Researcher: The target is a bacterial hydrogenase maturation protease.

Target sequence: MRERAMGPIRAPRLLAIGIGNIYRSDDAAGVIAARRLRQAGIDPSLVVEHSGEGASLMEVWKGADAVILIDAVSSGRPPGEVLRLEPINTPLPTQMFQSSSHAFSIPHAIEMARALGQLPARLIVFGIEGSNFHAGTELSREVSAAMPGLVQSVIKEINRLQFASGEGE

Starting binder sequence: SLSKEEFEEKFLKLIKDFTEEDIDEYIEIYEKANGDPKKFRELLKENPLFGEFVEDLDEEFIKILMKFGAIFAKIRREERQ

Modeller: Every structure and effect on binding here comes from computation, not experiment.

Researcher: The first step combines F11D and E79A. Binder F11, in helix 1, rests against target M112, while E79, in helix 5, only grazes target T94, Q95, Q98 and H108. Is predicted binding unaffected?

Modeller: No, it drops sharply, and the starting design remains the parent. The variant has no reliable placement on the target. Putting a charge where an aromatic ring meets methionine is probably costly, though either edit could contribute.

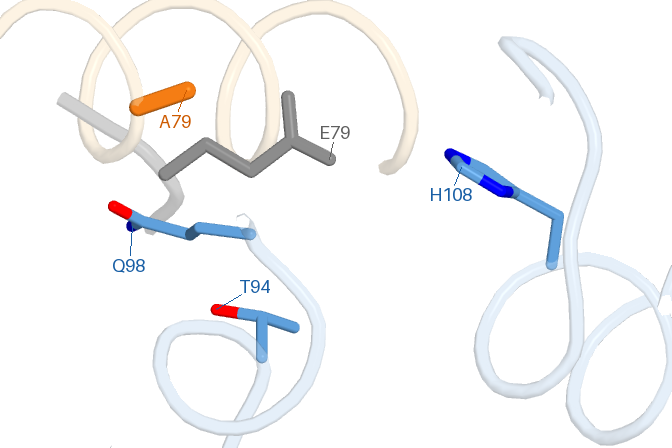
Binder edit E79A near target T94, Q98 and H108, with the old side chain gray, the new one orange and target residues blue. These views use one predicted model apiece and draw its polar contacts as dashes; some don't hold up in repeat predictions, and the text doesn't count them.

Researcher: Binder I15, in helix 1, touches target F104 and M112. Is modelled binding with I15V tighter, looser or the same?

Modeller: Tighter, so I15V joins the parent. Valine keeps target F104 but gives up M112, and binder E79 now lies against target Q98. The smaller hydrophobic side chain may let the binder settle more comfortably.

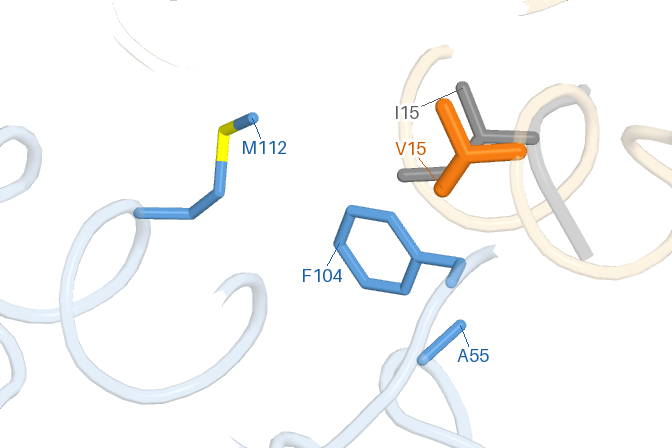
Binder edit I15V with target A55, F104 and M112.

Researcher: Binder F68, in helix 5, covers target M112 and L116. How does F68L compare with the parent?

Modeller: It is predicted to bind more weakly, so F68 stays. Leucine reaches only target M112. Binder F7 and F11 gain contacts, but I71 and F72 lose target M112, and binder E79 loses a backbone hydrogen bond with target Q98. The larger ring seems to support packing along the helix.

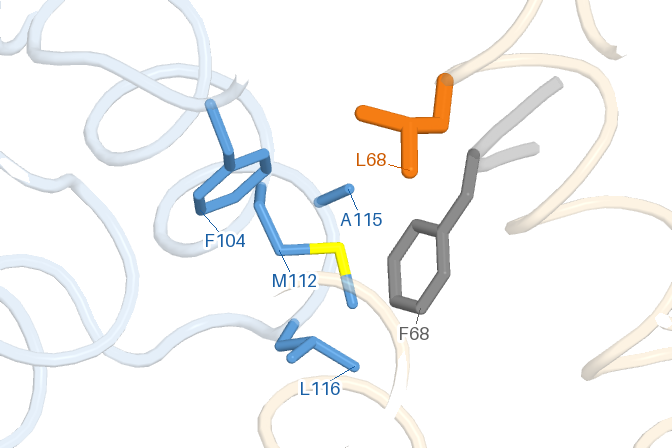
Binder edit F68L with target F104, M112, A115 and L116.

Researcher: Binder L12, in helix 1, meets target A55 and M58, and binder E20, in helix 2, meets target A103. Is L12P with E20P a help, a hindrance or neither?

Modeller: A major hindrance to predicted binding, and both are dropped. No dependable bound arrangement emerges. Proline lacks the backbone hydrogen that helices use for bonding, so either edit may distort the binding face.

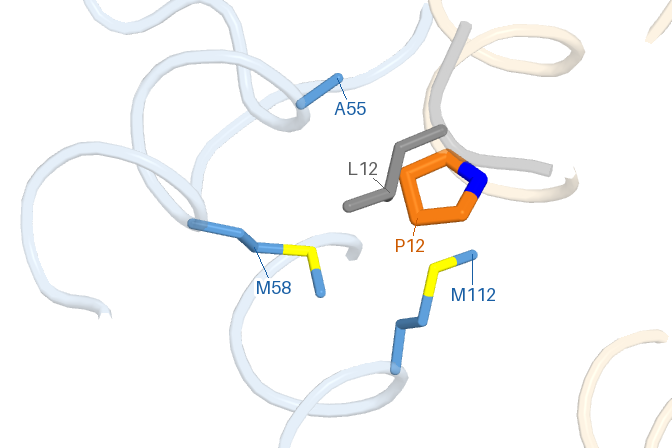
Binder edit L12P with target A55, M58 and M112.

Researcher: Next are E20D and I75H. Binder E20 touches target A103, and I75, in helix 5, sits against target T94, P107 and H108. Does the pair leave binding unchanged?

Modeller: No, computed binding falls steeply, and the parent stands. The binder's position becomes uncertain. A polar, flat histidine may fit poorly in the space isoleucine fills, but its effect cannot be separated from shortening E20.

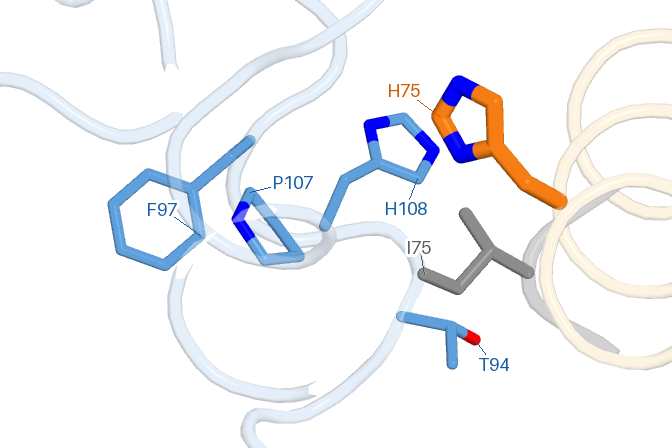
Binder edit I75H with target T94, F97, P107 and H108.

Researcher: Binder F72, in helix 5, contacts target F104, H108 and M112. Your verdict on F72Y: tighter, looser or the same?

Modeller: Much looser in the prediction, so it is discarded. Tyrosine keeps target F104 and H108 but loses M112. Binder F68 trades target L116 for F104, while binder I71 and I75 lose target M112 and P107, respectively. The added hydroxyl probably needs room and a polar partner that this largely hydrophobic patch cannot easily supply.

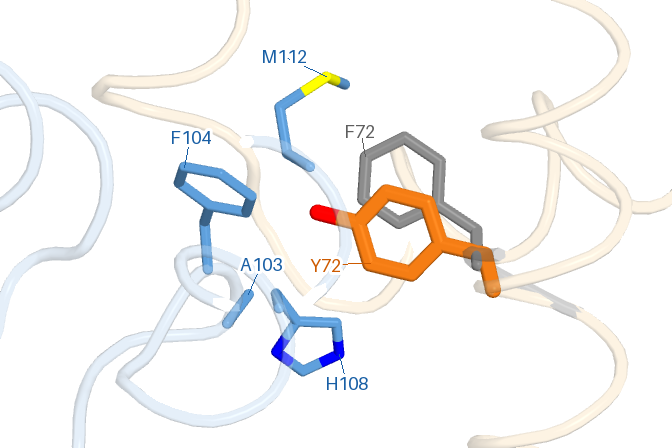
Binder edit F72Y with target A103, F104, H108 and M112.

Researcher: Binder D56, in helix 4, and K74, in helix 5, have no lasting contact with the target. Describe the variant carrying D56E and K74R.

Modeller: It is predicted to bind more tightly and becomes the parent. The binder shifts, and R74 forms a salt bridge with target E111, while binder E56 still has no regular partner. The new charge pairing is a plausible reason, although neither edit is tested alone.

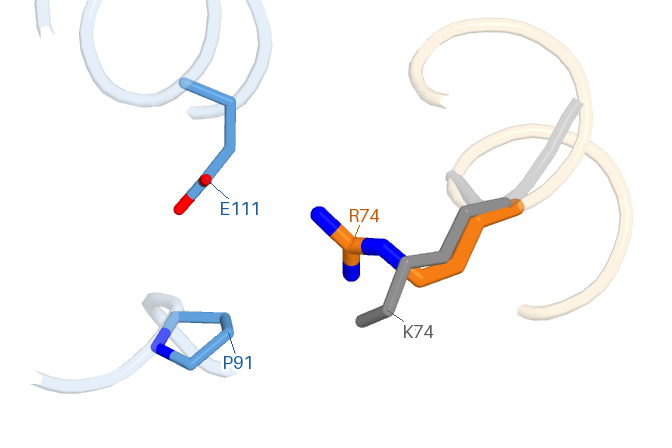
Binder edit K74R with target P91 and E111.

Researcher: F72T replaces the binder ring that lies among target F104, H108 and M112. Does that help, hinder or do neither?

Modeller: It greatly hinders modelled binding, so F72 stays. Threonine touches only target H108, and the binder moves. This small, polar side chain is probably unable to span the patch.

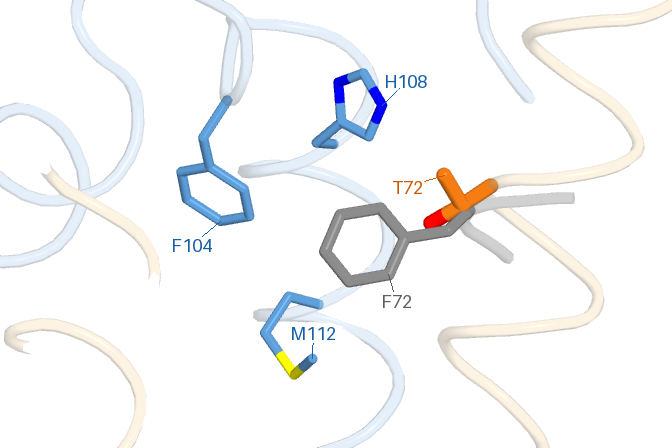
Binder edit F72T with target F104, H108 and M112.

Researcher: In helix 5, binder E78 hydrogen-bonds to target T94, and binder E79 meets target Q98 through packing and a backbone hydrogen bond. Would E78S with E79D leave binding as it is?

Modeller: No, expected binding is far weaker, and neither is kept. There is no trustworthy bound structure to inspect. Both edits shorten side chains, so lost reach toward this target loop is a possible cause.

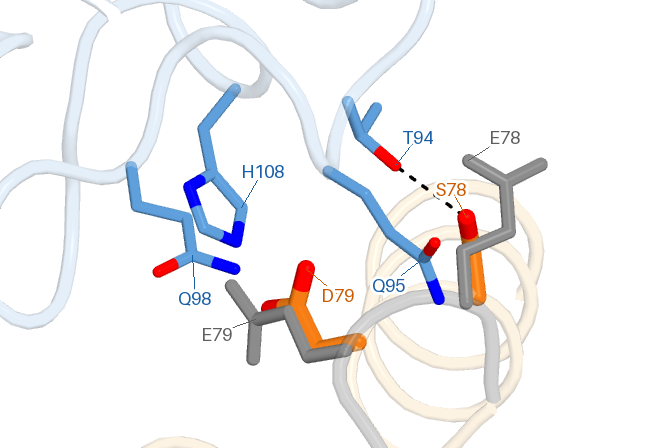
Binder edits E78S and E79D with target T94, Q95, Q98 and H108.

Researcher: Binder E8, in helix 1, lies against target L116 and Q118. Is E8R tighter, looser or the same?

Modeller: Looser by prediction, so E8 remains. Arginine keeps target L116, hydrogen-bonds to Q118 and the M58 backbone, and forms a salt bridge with target E59. Binder E5 and E9 also pair with target K62, and binder F7 gains target L116. However, R8 sits near the positive charge of that same K62, and repulsion may outweigh the added contacts.

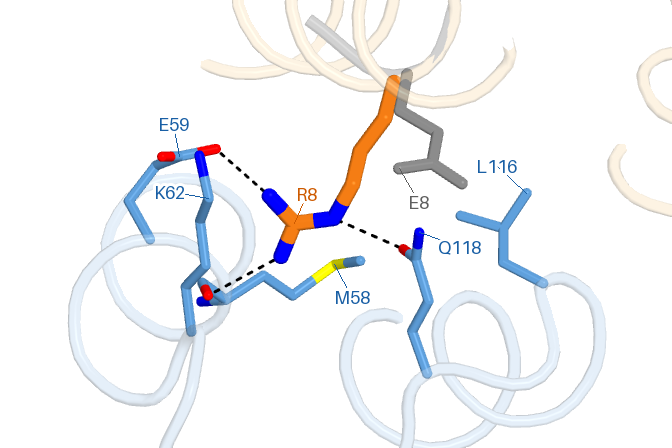
Binder edit E8R with target M58, E59, K62, L116 and Q118.

Researcher: E78R reverses the charge of the binder residue that hydrogen-bonds to target T94. How does it bind relative to the parent?

Modeller: Far more weakly, as modelled, and it is set aside. Arginine merely brushes target P91, L92, T94 and Q95. Glutamate can accept a hydrogen bond with its side chain whereas arginine donates, which may explain the poor match to this loop.

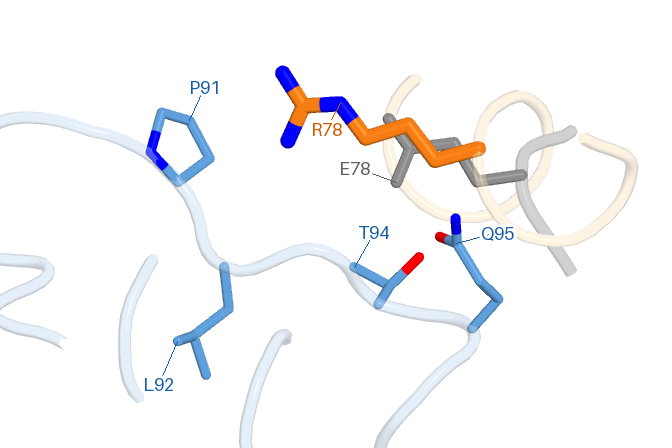
Binder edit E78R with target P91, L92, T94 and Q95.

Researcher: Binder E20 touches target A103, and I71, in helix 5, touches target E111 and M112. Are E20L and I71R together a help, a hindrance or neither?

Modeller: A large predicted hindrance, so the parent is unchanged. L20 keeps target A103. R71 gains a salt bridge with target E111 and contact with A115, but loses M112 and approaches the positive target R114. The binder shifts, bringing its R74 onto target P91 and its I75 onto target E111. Lost hydrophobic packing and repulsion may be responsible, though E20L could also matter.

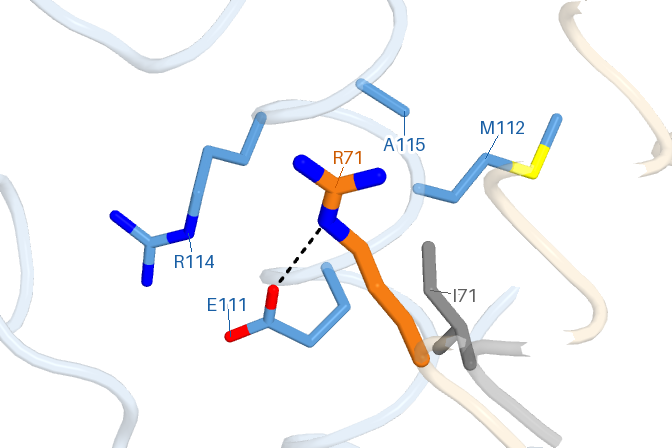
Binder edit I71R with target E111, M112, R114 and A115.

Researcher: Binder R74 forms a salt bridge with target E111. Is it true that R74Y leaves binding unaffected?

Modeller: No, predicted binding rises, and Y74 enters the parent. The salt bridge goes, and tyrosine rests on target P91. Aromatic rings often pack well against proline, which may be worth more here than a charge pair competing with water.

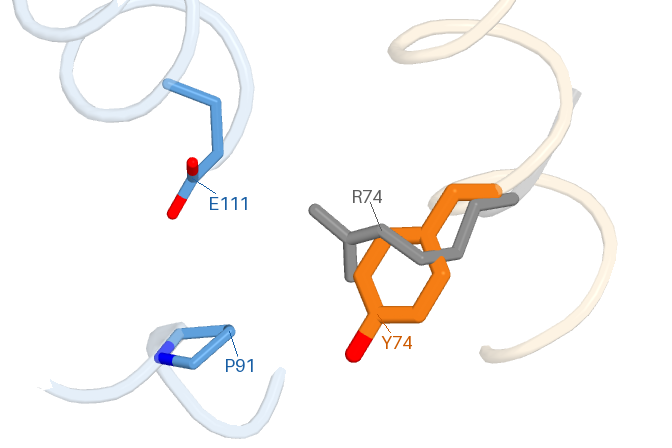
Binder edit R74Y with target P91 and E111.

Researcher: This step pairs F72M with I75L. Binder F72 meets target F104, H108 and M112, and binder I75 meets target T94, P107 and H108. Tighter, looser or the same?

Modeller: Much looser, as computed, and both are dropped. M72 loses target H108, L75 keeps the same partners, and binder E78 loses a backbone hydrogen bond with target Q95. Both replacements are hydrophobic, so shape seems to matter at one or both positions.

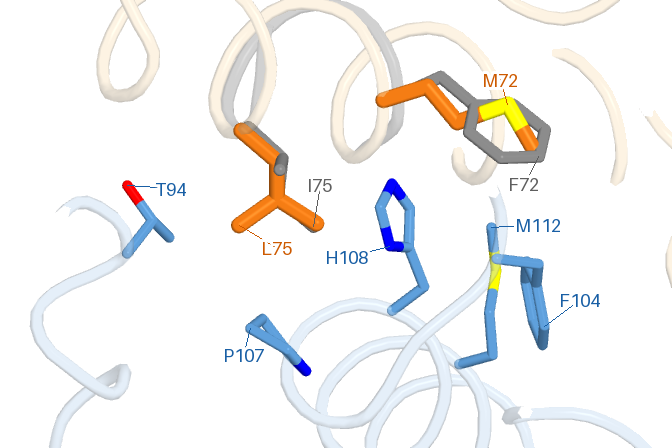
Binder edits I75L and F72M with target T94, F104, P107, H108 and M112.

Researcher: Binder K4, in helix 1, hydrogen-bonds to the backbone of target L116, and I23, in binder helix 2, touches target A103. Describe binding with K4Q and I23K.

Modeller: It is expected to be far weaker than the parent's, so neither carries forward. Q4 preserves the hydrogen bond, while K23 keeps target A103 and adds a hydrogen bond to its backbone. These contacts do not explain the loss, though partly burying lysine's charge might.

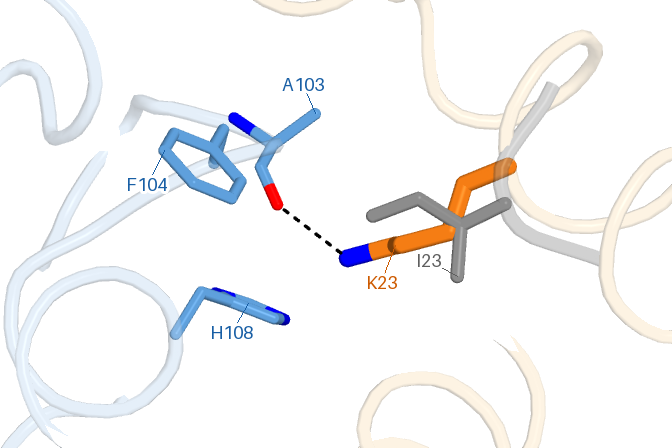
Binder edit I23K with target A103, F104 and H108.

Researcher: Binder L12 sits against target A55 and M58. Would you call L12S a help, a hindrance or neither?

Modeller: A severe hindrance in the prediction, so leucine stays. Serine only skims target A55, and binder I71 and F72 both lose target M112. Leucine's nonpolar bulk probably fills this spot and helps seat helix 5 as well.

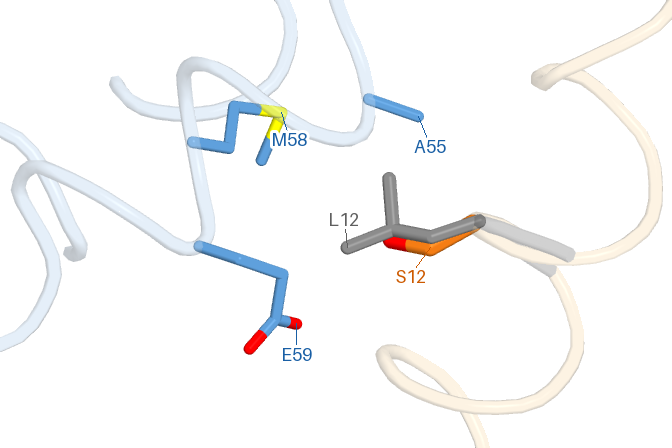
Binder edit L12S with target A55, M58 and E59.

Researcher: Binder K4 bonds to the target L116 backbone, and binder I71 contacts target E111 and M112. Is binding unchanged by K4E with I71L?

Modeller: No, modelled binding drops greatly, and the parent is retained. The binder cannot be placed with confidence. Glutamate's side chain cannot donate lysine's hydrogen bond, and leucine branches differently from isoleucine, so either could be the cause.

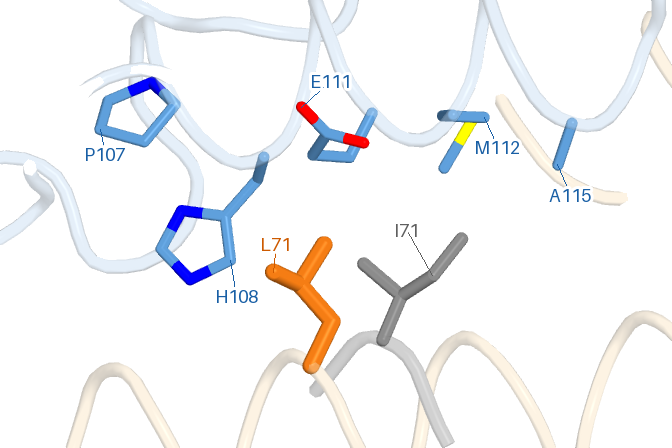
Binder edit I71L with target P107, H108, E111, M112 and A115.

Researcher: Binder K16, in helix 1, lies against target E53. What is the verdict on K16N: tighter, looser or the same?

Modeller: Predicted binding is much looser, so K16 is kept. Asparagine makes only glancing contact with target E53, A55 and S56. Lysine's length, and perhaps its positive charge, seem better suited to that acidic neighbour.

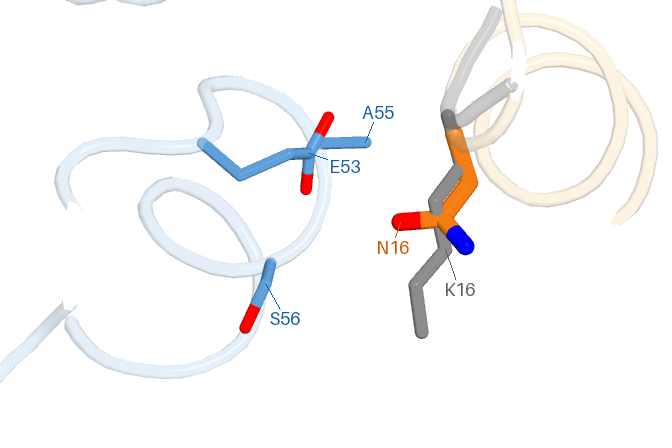
Binder edit K16N with target E53, A55 and S56.

Researcher: Which design is best overall?

Modeller: The one carrying I15V, D56E and K74Y relative to the start. Its predicted binding is far better than the starting design's, and its interface is modelled with confidence.

Final sequence: SLSKEEFEEKFLKLVKDFTEEDIDEYIEIYEKANGDPKKFRELLKENPLFGEFVEELDEEFIKILMKFGAIFAYIRREERQ

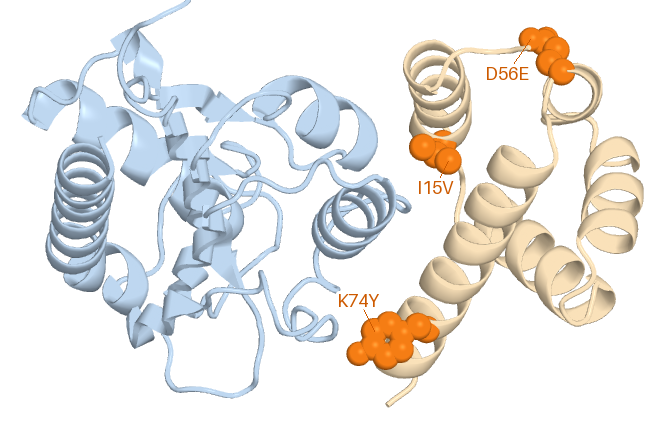
The whole final complex, with the target pale blue, the binder pale orange and side chains that differ from the start as orange spheres.

Researcher: What does this target want from a binder?

Modeller: The predictions favor closely fitted hydrophobic side chains over target F104, P107, H108, M112 and L116. Binder helix 5 supplies them through phenylalanines at 68 and 72 and isoleucines at 71 and 75. Helix 1 adds leucine at 12 against target A55 and M58, and a compact valine at 15 against target F104. Binder E20 and I23 cover target A103.

Around that centre, they favor tyrosine at 74 against target P91, lysine at 16 beside target E53, and glutamates at 78 and 79 along the target loop from T94 to Q98. Binder E8 meets target L116 and Q118, and binder K4 donates a hydrogen bond to the target backbone. The evidence for binder positions 4, 20, 23, 71, 75 and 79 comes only from paired edits, so those preferences are less certain.

The predictions argue against shrinking the central rings, adding polarity or charge to the hydrophobic face, placing proline in the contacting helices, and bringing arginine near target K62 or R114, even where it gains a salt bridge.